Side-chain swaps in a nanobody against a phosphatase domain protein

The target was a tyrosine specific protein phosphatases domain-containing protein from unclassified Acidobacteriota.

Target sequence: MSFDRVTELVWVGSRVASRDDYRRLCAQGIRACVDMKQEGADPWAFEAFLWLPTPDHEPPTEIHLRLGVAFLRECEAEGLPVFVTCQAGVGRSPTLVLAHLLSGRFREAGVQTALEFLRARRPLVRPSPGQIEAARRAASGLGETSPSLDPVAPGTS

Starting nanobody, numbered sequentially along the chain: QVQLVESGGGLVQAGGSLRLSCAVSGRIDSNYFLGWFRQAPGKEREFVAGISLRSNSTYVADSAKGRFTISRDNAKNSVYLQMDSLKPEDTALYYCAAARGVPVSRISGTAWYDYWGQGTQVTVSS

Structure prediction before any mutation:
Amino acid sequence: MSFDRVTELVWVGSRVASRDDYRRLCAQGIRACVDMKQEGADPWAFEAFLWLPTPDHEPPTEIHLRLGVAFLRECEAEGLPVFVTCQAGVGRSPTLVLAHLLSGRFREAGVQTALEFLRARRPLVRPSPGQIEAARRAASGLGETSPSLDPVAPGTS
Amino acid sequence: QVQLVESGGGLVQAGGSLRLSCAVSGRIDSNYFLGWFRQAPGKEREFVAGISLRSNSTYVADSAKGRFTISRDNAKNSVYLQMDSLKPEDTALYYCAAARGVPVSRISGTAWYDYWGQGTQVTVSS
């Protein structure tokens, strides 16, 4: 098993195949997981778990990427360290992390800069061109989340 | 987890000097780059100076070359920005920031920095 911290709260890596693997993640403070293996989910005892089954070598669907980014955003807002996994941690799971980066802190810097950042943190990352394009499309469709209702019109103060 | 606390800001007359300090605590190693950024009202954060913890190589933005010097004190786990010949356009909120594994070509990119201090205000009167 290999895993790397990409941002303060978002980790990416290979399959959680054993209780020892799960315990290693817990030792890092990880409490939530997104599993992207169509071949099967490994939820263990994570406090929050999202399964986004994606066929190996294929891009995640746009709906799965939107759901995954929403989950990662909520984990970050709550200070909850989250692990994004597939089988090898080189294609499917990095695609979701790339979409997340592009929808937020790398929105202006662009896809090549975000991918460079991701590879600097996990050198094993090798998403296919189709996976990269899916992440880019999903991120551009997400935009900034809609704000809550506009501020209440100023009444009497 | 890395924590950064800036100090040393204040009001100074043009031509004066200030020394900013960034106290660094938590899990930091030689793979980190420590940068100083500043943000004036209505402007974006811009890189001022930084230092590689691996090589101790220093980098200074063109607007600050010859006036600002960055250094570190390993014993105190601190990074300093010595600012000389201050100008009114140096007025800004100064932030210390840390990035793990940032290539030199990206040290000015705020998106690469995982940790940010609260900032210390520098005001240069004319």
């Amino acid at each position: 098993m290999s895993f790397d911290r990409v941002t303060e709260l978002v980790w990416v890596g290979s399959r959680v195949a054993s209780r020892d693997d799960y315990r290693r993640l817990c030792a890092q403070g990880i409490r939530a997981c997104v599993d992207m293996k169509q071949e099967g989910a490994d939820p263990w005892a994570f406090e929050a778990f999202l399964w986004l089954p994606t066929p190996d070598h294929e891009p995640p669907t746009e709906i799965h990427l939107r759901l995954g980014v929403a989950f990662l955003r909520e984990c970050e807002a709550e200070g909850l360290p989250v692990f994004v996994t597939c089988q090898a941690g080189v294609g499917r799971s990095p695609t979701l992390v790339l979409a997340h980066l592009l929808s937020g802190r790398f929105r202006e810097a662009g896809v090549q800069t975000a991918l460079e950042f991701l590879r600097a943190r996990r050198p094993l990352v090798r998403p296919s061109p189709g996976q990269i394009e899916a992440a880019r499309r999903a991120a551009s469709g997400l935009g900034e989340t809609s704000p809550s209702l506009d501020p209440v019109a100023p009444g009497t103060s | 987890q890395v924590q950064l606390v800036e100090s040393g800001g204040g009001l100074v007359q043009a031509g004066g000097s200030l020394r900013l300090s960034c106290a660094v605590s938590g899990r930091i190693d030689s793979n980190y780059f420590l940068g100083w950024f500043r943000q004036a009202p209505g402007k974006e954060r811009e890189f001022v100076a930084g230092i590689s913890l691996r090589s101790n190589s220093t980098y200074v933005a063109d607007s600050a070359k010859g006036r600002f010097t960055i250094s570190r004190d390993n014993a105190k786990n601190s990074v300093y920005l010595q600012m000389d010949s201050l100008k009114p356009e140096d007025t800004a909120l100064y932030y210390c920031a840390a990035a793990r594994g940032v290539p030199v070509s990206r040290i000015s990119g705020t998106a690469w920095y995982d940790y940010w201090g609260q900032g210390t205000q520098v005001t240069v009167s004319s």

All structures and binding outcomes described here were computed by a model, and none was measured in an experiment.

Trial 1 took the starting nanobody as its template and swapped Arg27 to Gly in CDR1 and Tyr113 to Val in CDR3. Arg27 had sat near the like charge of target Arg5, while Tyr113 had grazed target Arg105. Predicted affinity was far lower, and the variant could not be placed reliably on the target. Any relief of charge repulsion was apparently outweighed, though such light contacts did not explain why.

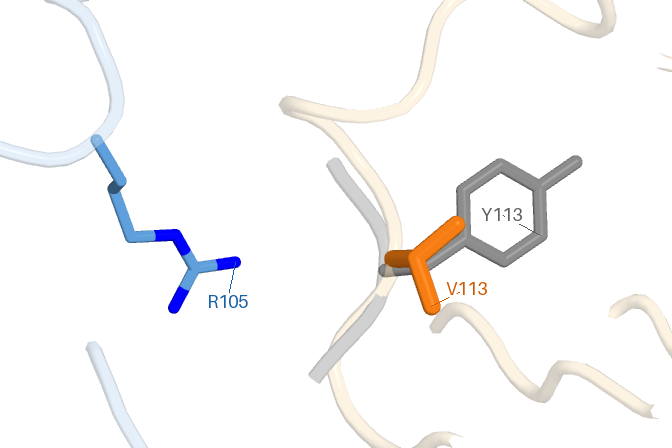
Binder Tyr113 to Val beside target Arg105, with the old side chain in gray, the new one in orange and target residues in blue. Dashes in these pictures mark polar contacts in a single prediction; some don't hold up in repeat predictions, and the text doesn't count them.

Trial 2 swapped binder Tyr32 to His in CDR1 and Tyr115 to Arg in CDR3. Tyr32 had only brushed target Arg5, whereas Tyr115 had hydrogen bonded to it and rested against target Glu8. The pair gave much lower predicted affinity and no dependable binding mode. An arginine at 115 might seem a good partner for the glutamate, but it may have been repelled by the target's nearby Arg5.

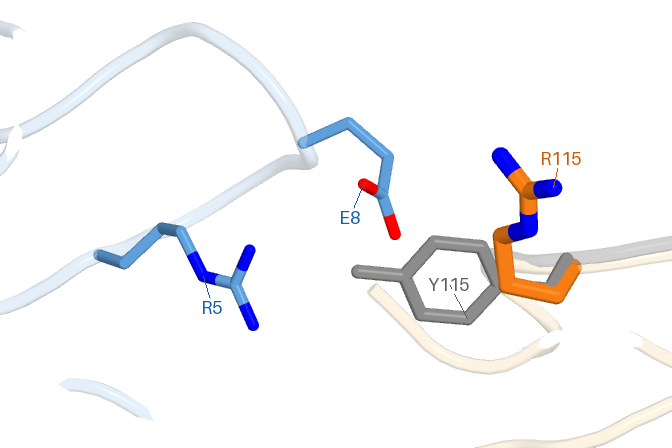
Binder Tyr115 to Arg, with target Arg5 and Glu8.

In trial 3, CDR3 received Arg100 to Glu and Tyr113 to Ile. Arg100 had hydrogen bonded to the backbone of target Arg5 and met target Arg121 through packing and a backbone hydrogen bond, despite sharing their charge. Tyr113 had lightly touched target Arg105. Predicted affinity fell far below the template's, and the complex was uncertain. Perhaps a complementary charge could not replace the packing of the longer arginine, or the loss of the tyrosine, shared with trial 1, was responsible.

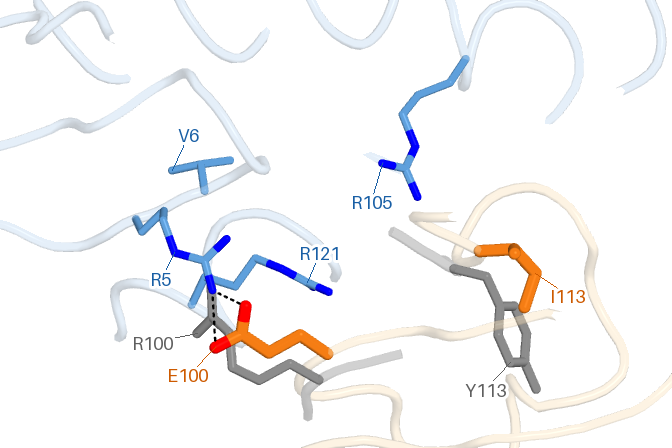
Binder Arg100 to Glu and Tyr113 to Ile, with target Arg5, Arg105 and Arg121.

Trial 4 swapped two CDR3 neighbors, Ala111 to Asp and Trp112 to Gly. Ala111 had lain against target Phe106, and Trp112 against Glu116, Phe117 and Ala120 on a target helix. They also made backbone hydrogen bonds to target Arg105 and Arg121, respectively. The result was far lower predicted affinity, without a clear pose. Removing a large ring and placing a charge beside a phenylalanine probably suited this largely nonpolar patch poorly.

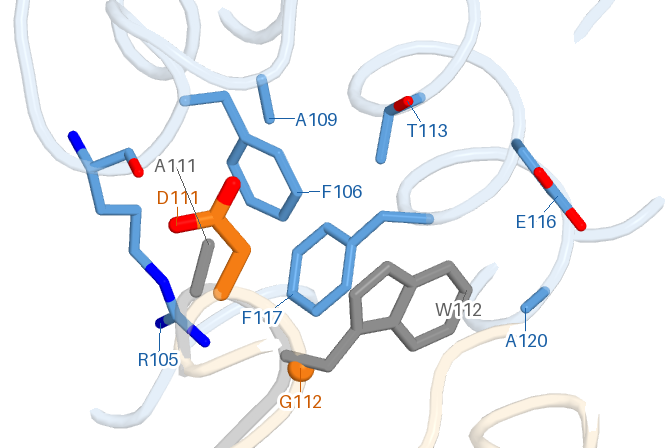
Binder Trp112 to Gly and Ala111 to Asp, with target residues including Phe106, Glu116, Phe117 and Ala120.

Trial 5, still built on the starting nanobody, combined Arg100 to Trp, Ala111 to Leu and Trp112 to Phe. The old residues had faced the target's Arg5 and Arg121, its Phe106, and its helix around Phe117, respectively. Predicted affinity was higher, and this variant became the template.

Binder Trp100 kept the arginine's hydrogen bonds and packed against target Arg5, Thr7 and Arg121. Leu111 kept the alanine's contacts, and Phe112 nestled among target Phe106, Thr113, Glu116 and Phe117. Elsewhere, binder Pro103 and Ser105 gained contacts with target Glu116, and binder Arg106 gained a hydrogen bond to target Thr113. A neutral aromatic ring can lie against arginines without repelling them, which plausibly helped at 100, but no single swap could be credited.

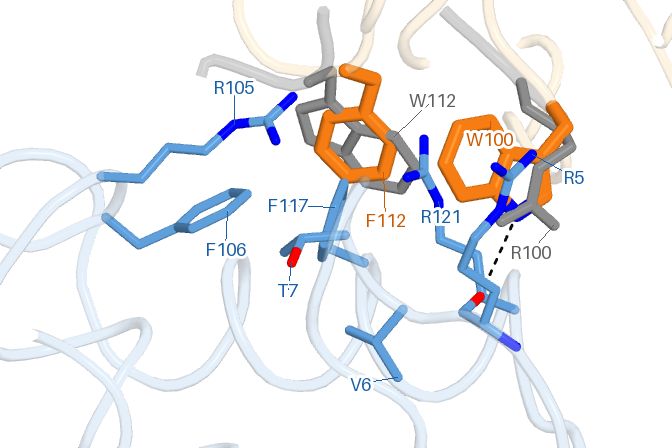
Binder Trp112 to Phe and Arg100 to Trp, with target residues including Arg5, Thr7, Phe106, Phe117 and Arg121.

Trial 6 swapped binder Ser55 to Thr in CDR2 and Gly101 to Asn in CDR3. Ser55 had made no consistent contact, and Gly101 had just reached target Ala120 and Arg121. With higher predicted affinity, both swaps passed into the template. Neither new residue touched more than its predecessor. However, binder Trp100 now reached target Val6, Pro103 shifted from target Glu116 to Ala120, and binder Ser105 lost its hydrogen bond. Replacing a flexible glycine may have adjusted the loop's shape.

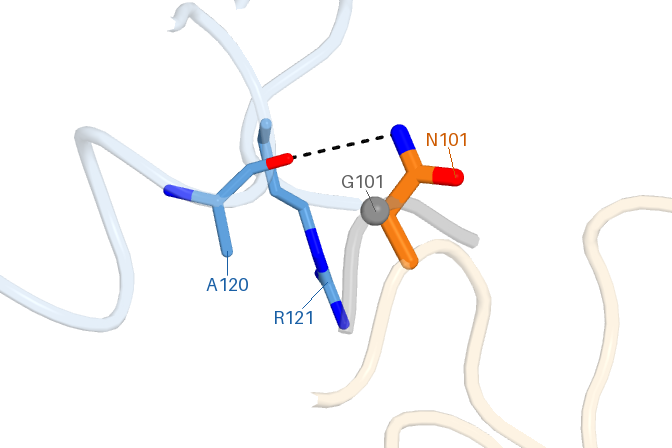
Binder Gly101 to Asn, with target Ala120 and Arg121.

Trial 7 paired binder Trp100 to Asp with Tyr115 to His. Trp100 had covered target Arg5, Val6, Thr7 and Arg121, and Tyr115 had leaned on target Glu8. Predicted affinity came out much lower. His115 preserved its contact, but Asp100 held only target Arg121, and binder Phe112 lost touch with target Thr113. As in trial 3, a small acid seemed a poor substitute for a side chain that spanned the site, even between arginines.

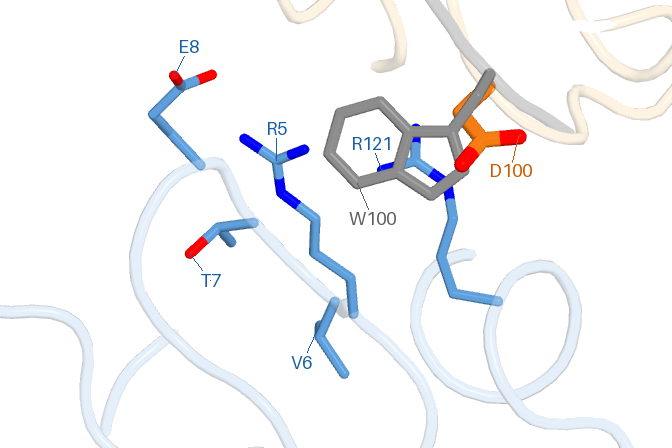
Binder Trp100 to Asp, with target Arg5, Val6, Thr7, Glu8 and Arg121.

The CDR3 swaps in trial 8 were Pro103 to Arg and Arg106 to Phe. Pro103 had rested on target Ala120, while Arg106 had formed a salt bridge with target Glu116 and a hydrogen bond with target Thr113. This variant had far lower predicted affinity and no trustworthy placement. Phenylalanine can make neither polar interaction, and losing the proline may also have loosened the loop.

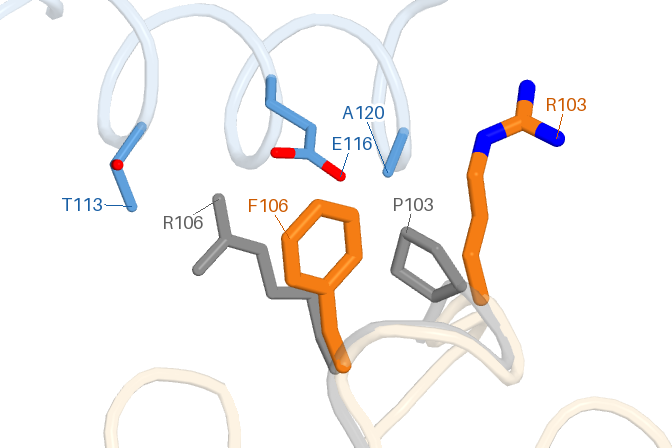
Binder Pro103 to Arg and Arg106 to Phe, with target Thr113, Glu116 and Ala120.

Trial 9 swapped binder Trp100 to Phe, Leu111 to Phe and Phe112 to Asn. Trp100 had bridged target Arg5 and Arg121, Leu111 had lain against target Arg105 and Phe106, and Phe112 had filled the patch around target Phe117. Predicted affinity was lower by a wide margin, leaving the new contacts unresolved. A small polar asparagine in that patch was one likely cause, though the other swaps could have contributed.

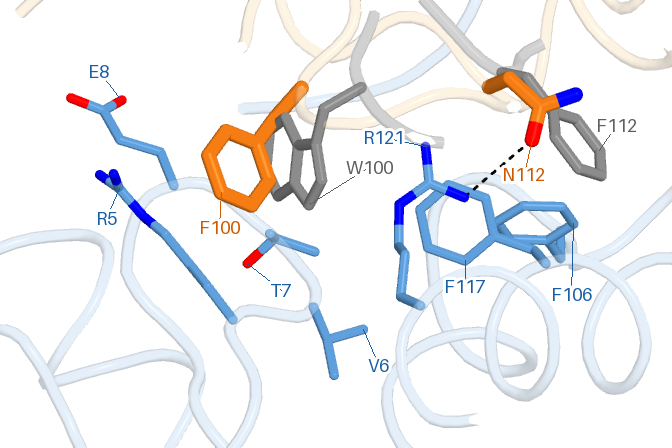
Binder Trp100 to Phe and Phe112 to Asn, with target residues including Arg5, Phe106, Phe117 and Arg121.

In trial 10, the binder took Leu111 to Gly and Tyr113 to Trp. Both old residues had made backbone hydrogen bonds to target Arg105, and the leucine had also packed against it and target Phe106. Much lower predicted affinity followed, with no settled pose. Backbone bonds depend on the loop's shape, which a flexible glycine or a bulkier ring might have disturbed.

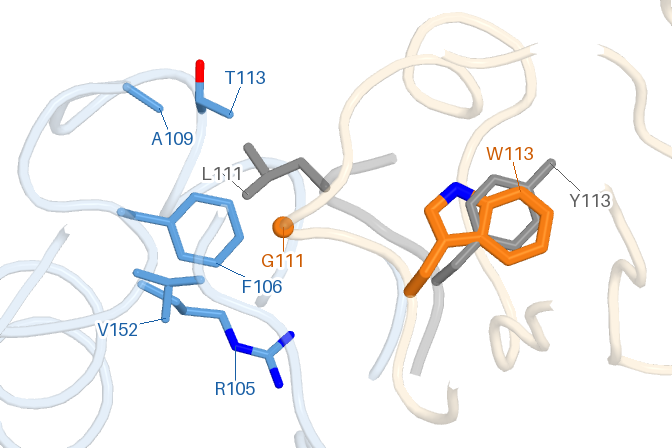
Binder Leu111 to Gly and Tyr113 to Trp, with target residues including Arg105 and Phe106.

Trial 11 combined binder Leu111 to Gln, Phe112 to Tyr and Tyr115 to Ile. The first two had shared target Phe106, with Phe112 also meeting the helix, and Tyr115 had touched target Glu8. Predicted affinity was far lower, and no reliable complex emerged. The swaps at 111 and 112 both added polar groups, which may have been costly to bury against the target's phenylalanines.

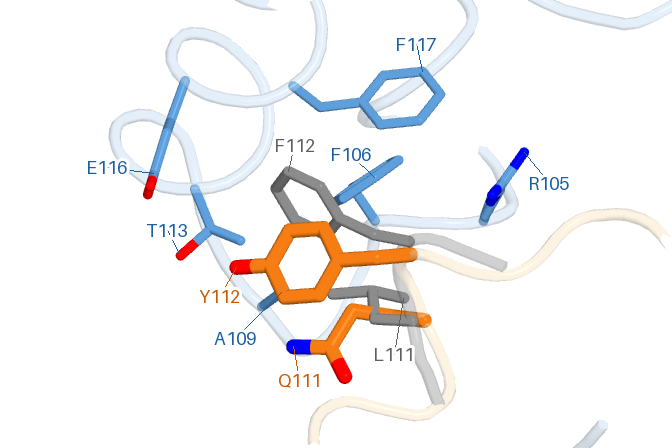
Binder Phe112 to Tyr and Leu111 to Gln, with target residues including Arg105, Phe106 and Phe117.

Trial 12 swapped binder Pro103 to Tyr and Phe112 to Leu. The proline had contacted target Ala120, and the phenylalanine target Phe106, Thr113, Glu116 and Phe117. Together the swaps left predicted affinity much lower and the pose in doubt. Leucine is nonpolar but lacks a flat ring, so shape may have mattered at 112. Loss of the proline, as in trial 8, was another possible cause.

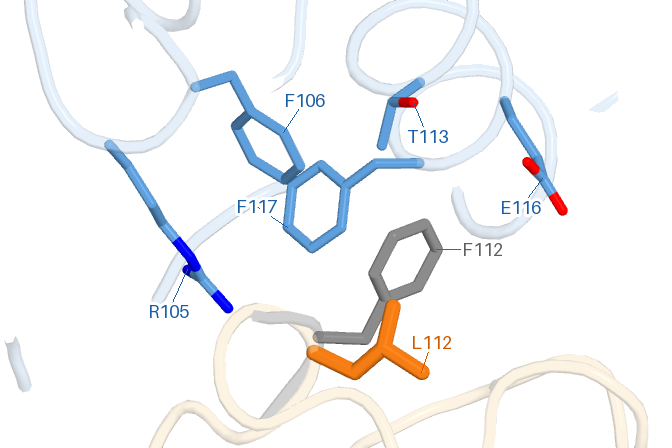
Binder Phe112 to Leu, with target Arg105, Phe106, Thr113, Glu116 and Phe117.

Trial 13 made three CDR3 swaps: Asn101 to Asp, Ser105 to His and Tyr113 to Ile. Asn101 had skimmed target Ala120 and Arg121, Ser105 had skimmed target Glu116, and Tyr113 had made a backbone hydrogen bond to target Arg105. Predicted affinity ended far lower, with no well-defined interface. This again removed the tyrosine in favor of a branched aliphatic residue, suggesting that its ring might support the loop.

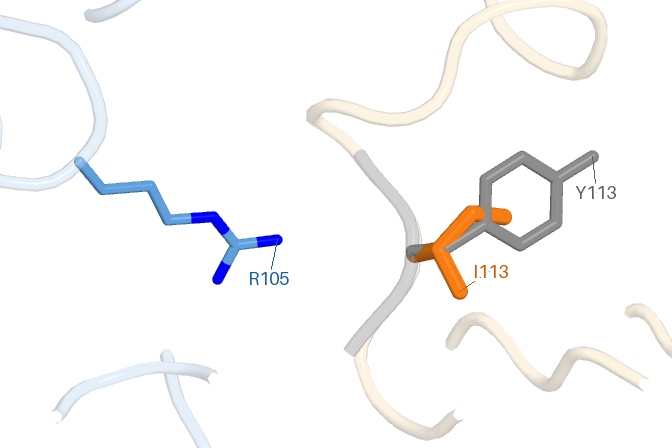
Binder Tyr113 to Ile, with target Arg105.

Trial 14 swapped binder Phe33 to Ala in CDR1 and Gly109 to Asp in CDR3. Neither old residue had been in lasting contact with the target. Predicted affinity was higher, making this the new template. The new residues also formed no stable contact. Binder Arg27 lost a hydrogen bond to target Gln28, and binder Trp100 and Phe112 lost packing with target Val6 and Glu116, respectively. The contacts did not explain the gain.

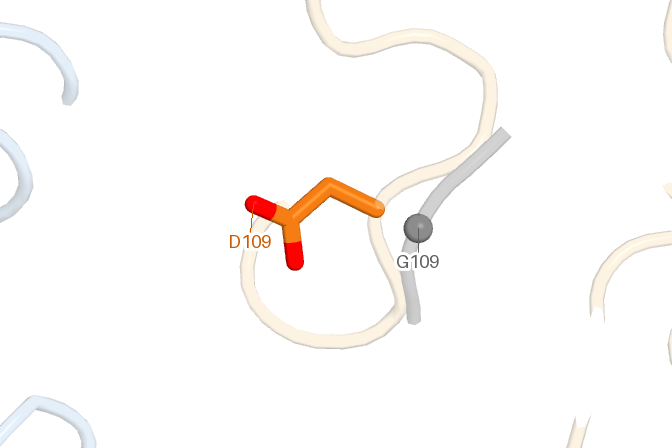
Binder Gly109 to Asp, with no target residue near enough to be drawn.

Trial 15 tried binder Trp100 to Tyr with Phe112 to Met. Trp100 had pressed against target Arg5, Thr7 and Arg121, and Phe112 against target Thr113 and Phe117. Compared with the template, predicted affinity was much lower, and the binding mode was unclear. A smaller ring at 100 and a flexible chain at 112 probably filled their sites less well.

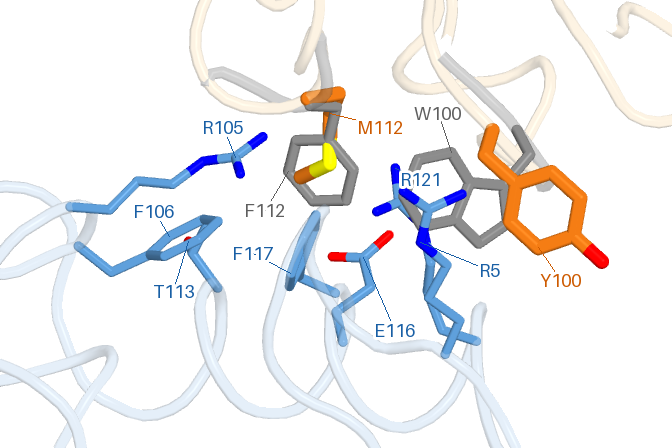
Binder Phe112 to Met and Trp100 to Tyr, with target residues including Arg5, Thr113, Phe117 and Arg121.

Trial 16 swapped binder Trp100 to Phe and Leu111 to Ile. Besides its packing, Trp100 had hydrogen bonded to the backbone of target Arg5, and Leu111 had lain on target Arg105 and Phe106. Predicted affinity proved far lower. Ile111 retained the leucine's contacts, but Phe100 lost that hydrogen bond and the packing on target Thr7. Binder Tyr32 gained a hydrogen bond to target Arg5, while binder Asn101 lost one to the backbone of target Ala120. The pattern suggested that tryptophan's size and ring NH both mattered, although the isoleucine could not be ruled out.

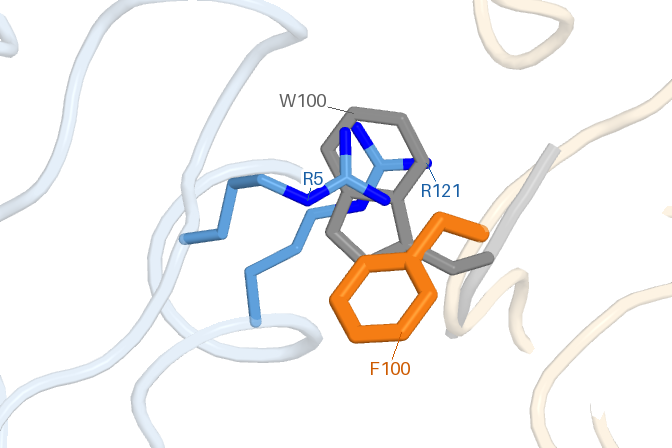
Binder Trp100 to Phe, with target Arg5 and Arg121.

Trial 17 combined binder Phe112 to Ile, Asp114 to Phe and Tyr115 to Ala. Phe112 had sat on the target helix, Asp114 had formed salt bridges with target Arg105 and Arg121, and Tyr115 had hydrogen bonded to target Arg5. Predicted affinity was much lower, and the nanobody found no convincing position. The swaps probably deprived those arginines of polar partners while also weakening the packing on the helix.

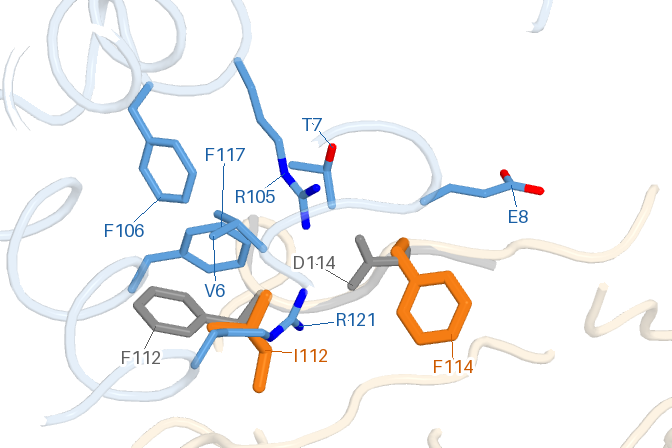
Binder Asp114 to Phe and Phe112 to Ile, with target residues including Arg105, Phe117 and Arg121.

The best design was the template from trial 14, with far higher predicted affinity than the start and a confidently modelled interface. It carried Phe33 to Ala, Ser55 to Thr, Arg100 to Trp, Gly101 to Asn, Gly109 to Asp, Ala111 to Leu and Trp112 to Phe.

Final nanobody: QVQLVESGGGLVQAGGSLRLSCAVSGRIDSNYALGWFRQAPGKEREFVAGISLRTNSTYVADSAKGRFTISRDNAKNSVYLQMDSLKPEDTALYYCAAAWNVPVSRISDTLFYDYWGQGTQVTVSS

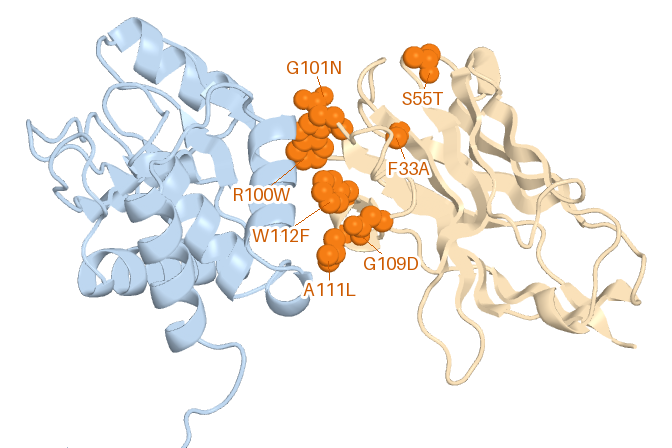
The whole final complex, with the target in pale blue, the binder in pale orange and side chains that differ from the start as orange spheres.

The predictions favored an interface carried by CDR3, although every trial changed several residues, so each preference remained an inference. At binder position 100 they favored tryptophan, which could span target Arg5, Thr7 and Arg121 while donating a hydrogen bond. They favored nonpolar leucine at 111 against target Arg105 and Phe106, and a phenylalanine ring at 112 against target Thr113 and Phe117. Charge fitted where it formed salt bridges, from binder Asp114 to target Arg105 and Arg121, and from binder Arg106 to target Glu116. Around these, binder Asn101 and Pro103 met target Ala120, while binder Tyr113 and Tyr115 bonded to target Arg105 and Arg5, respectively.

The predictions disfavored designs with acids or smaller rings at binder position 100, polar residues or glycine at 111 and 112, or aliphatic chains at 112. Designs that replaced binder Pro103, Arg106, Tyr113, Asp114 or Tyr115 also had far lower predicted affinity. Although this target surface was rich in arginine, the predictions appeared to reward well-fitted rings and existing salt bridges more than extra negative charge at the contact positions.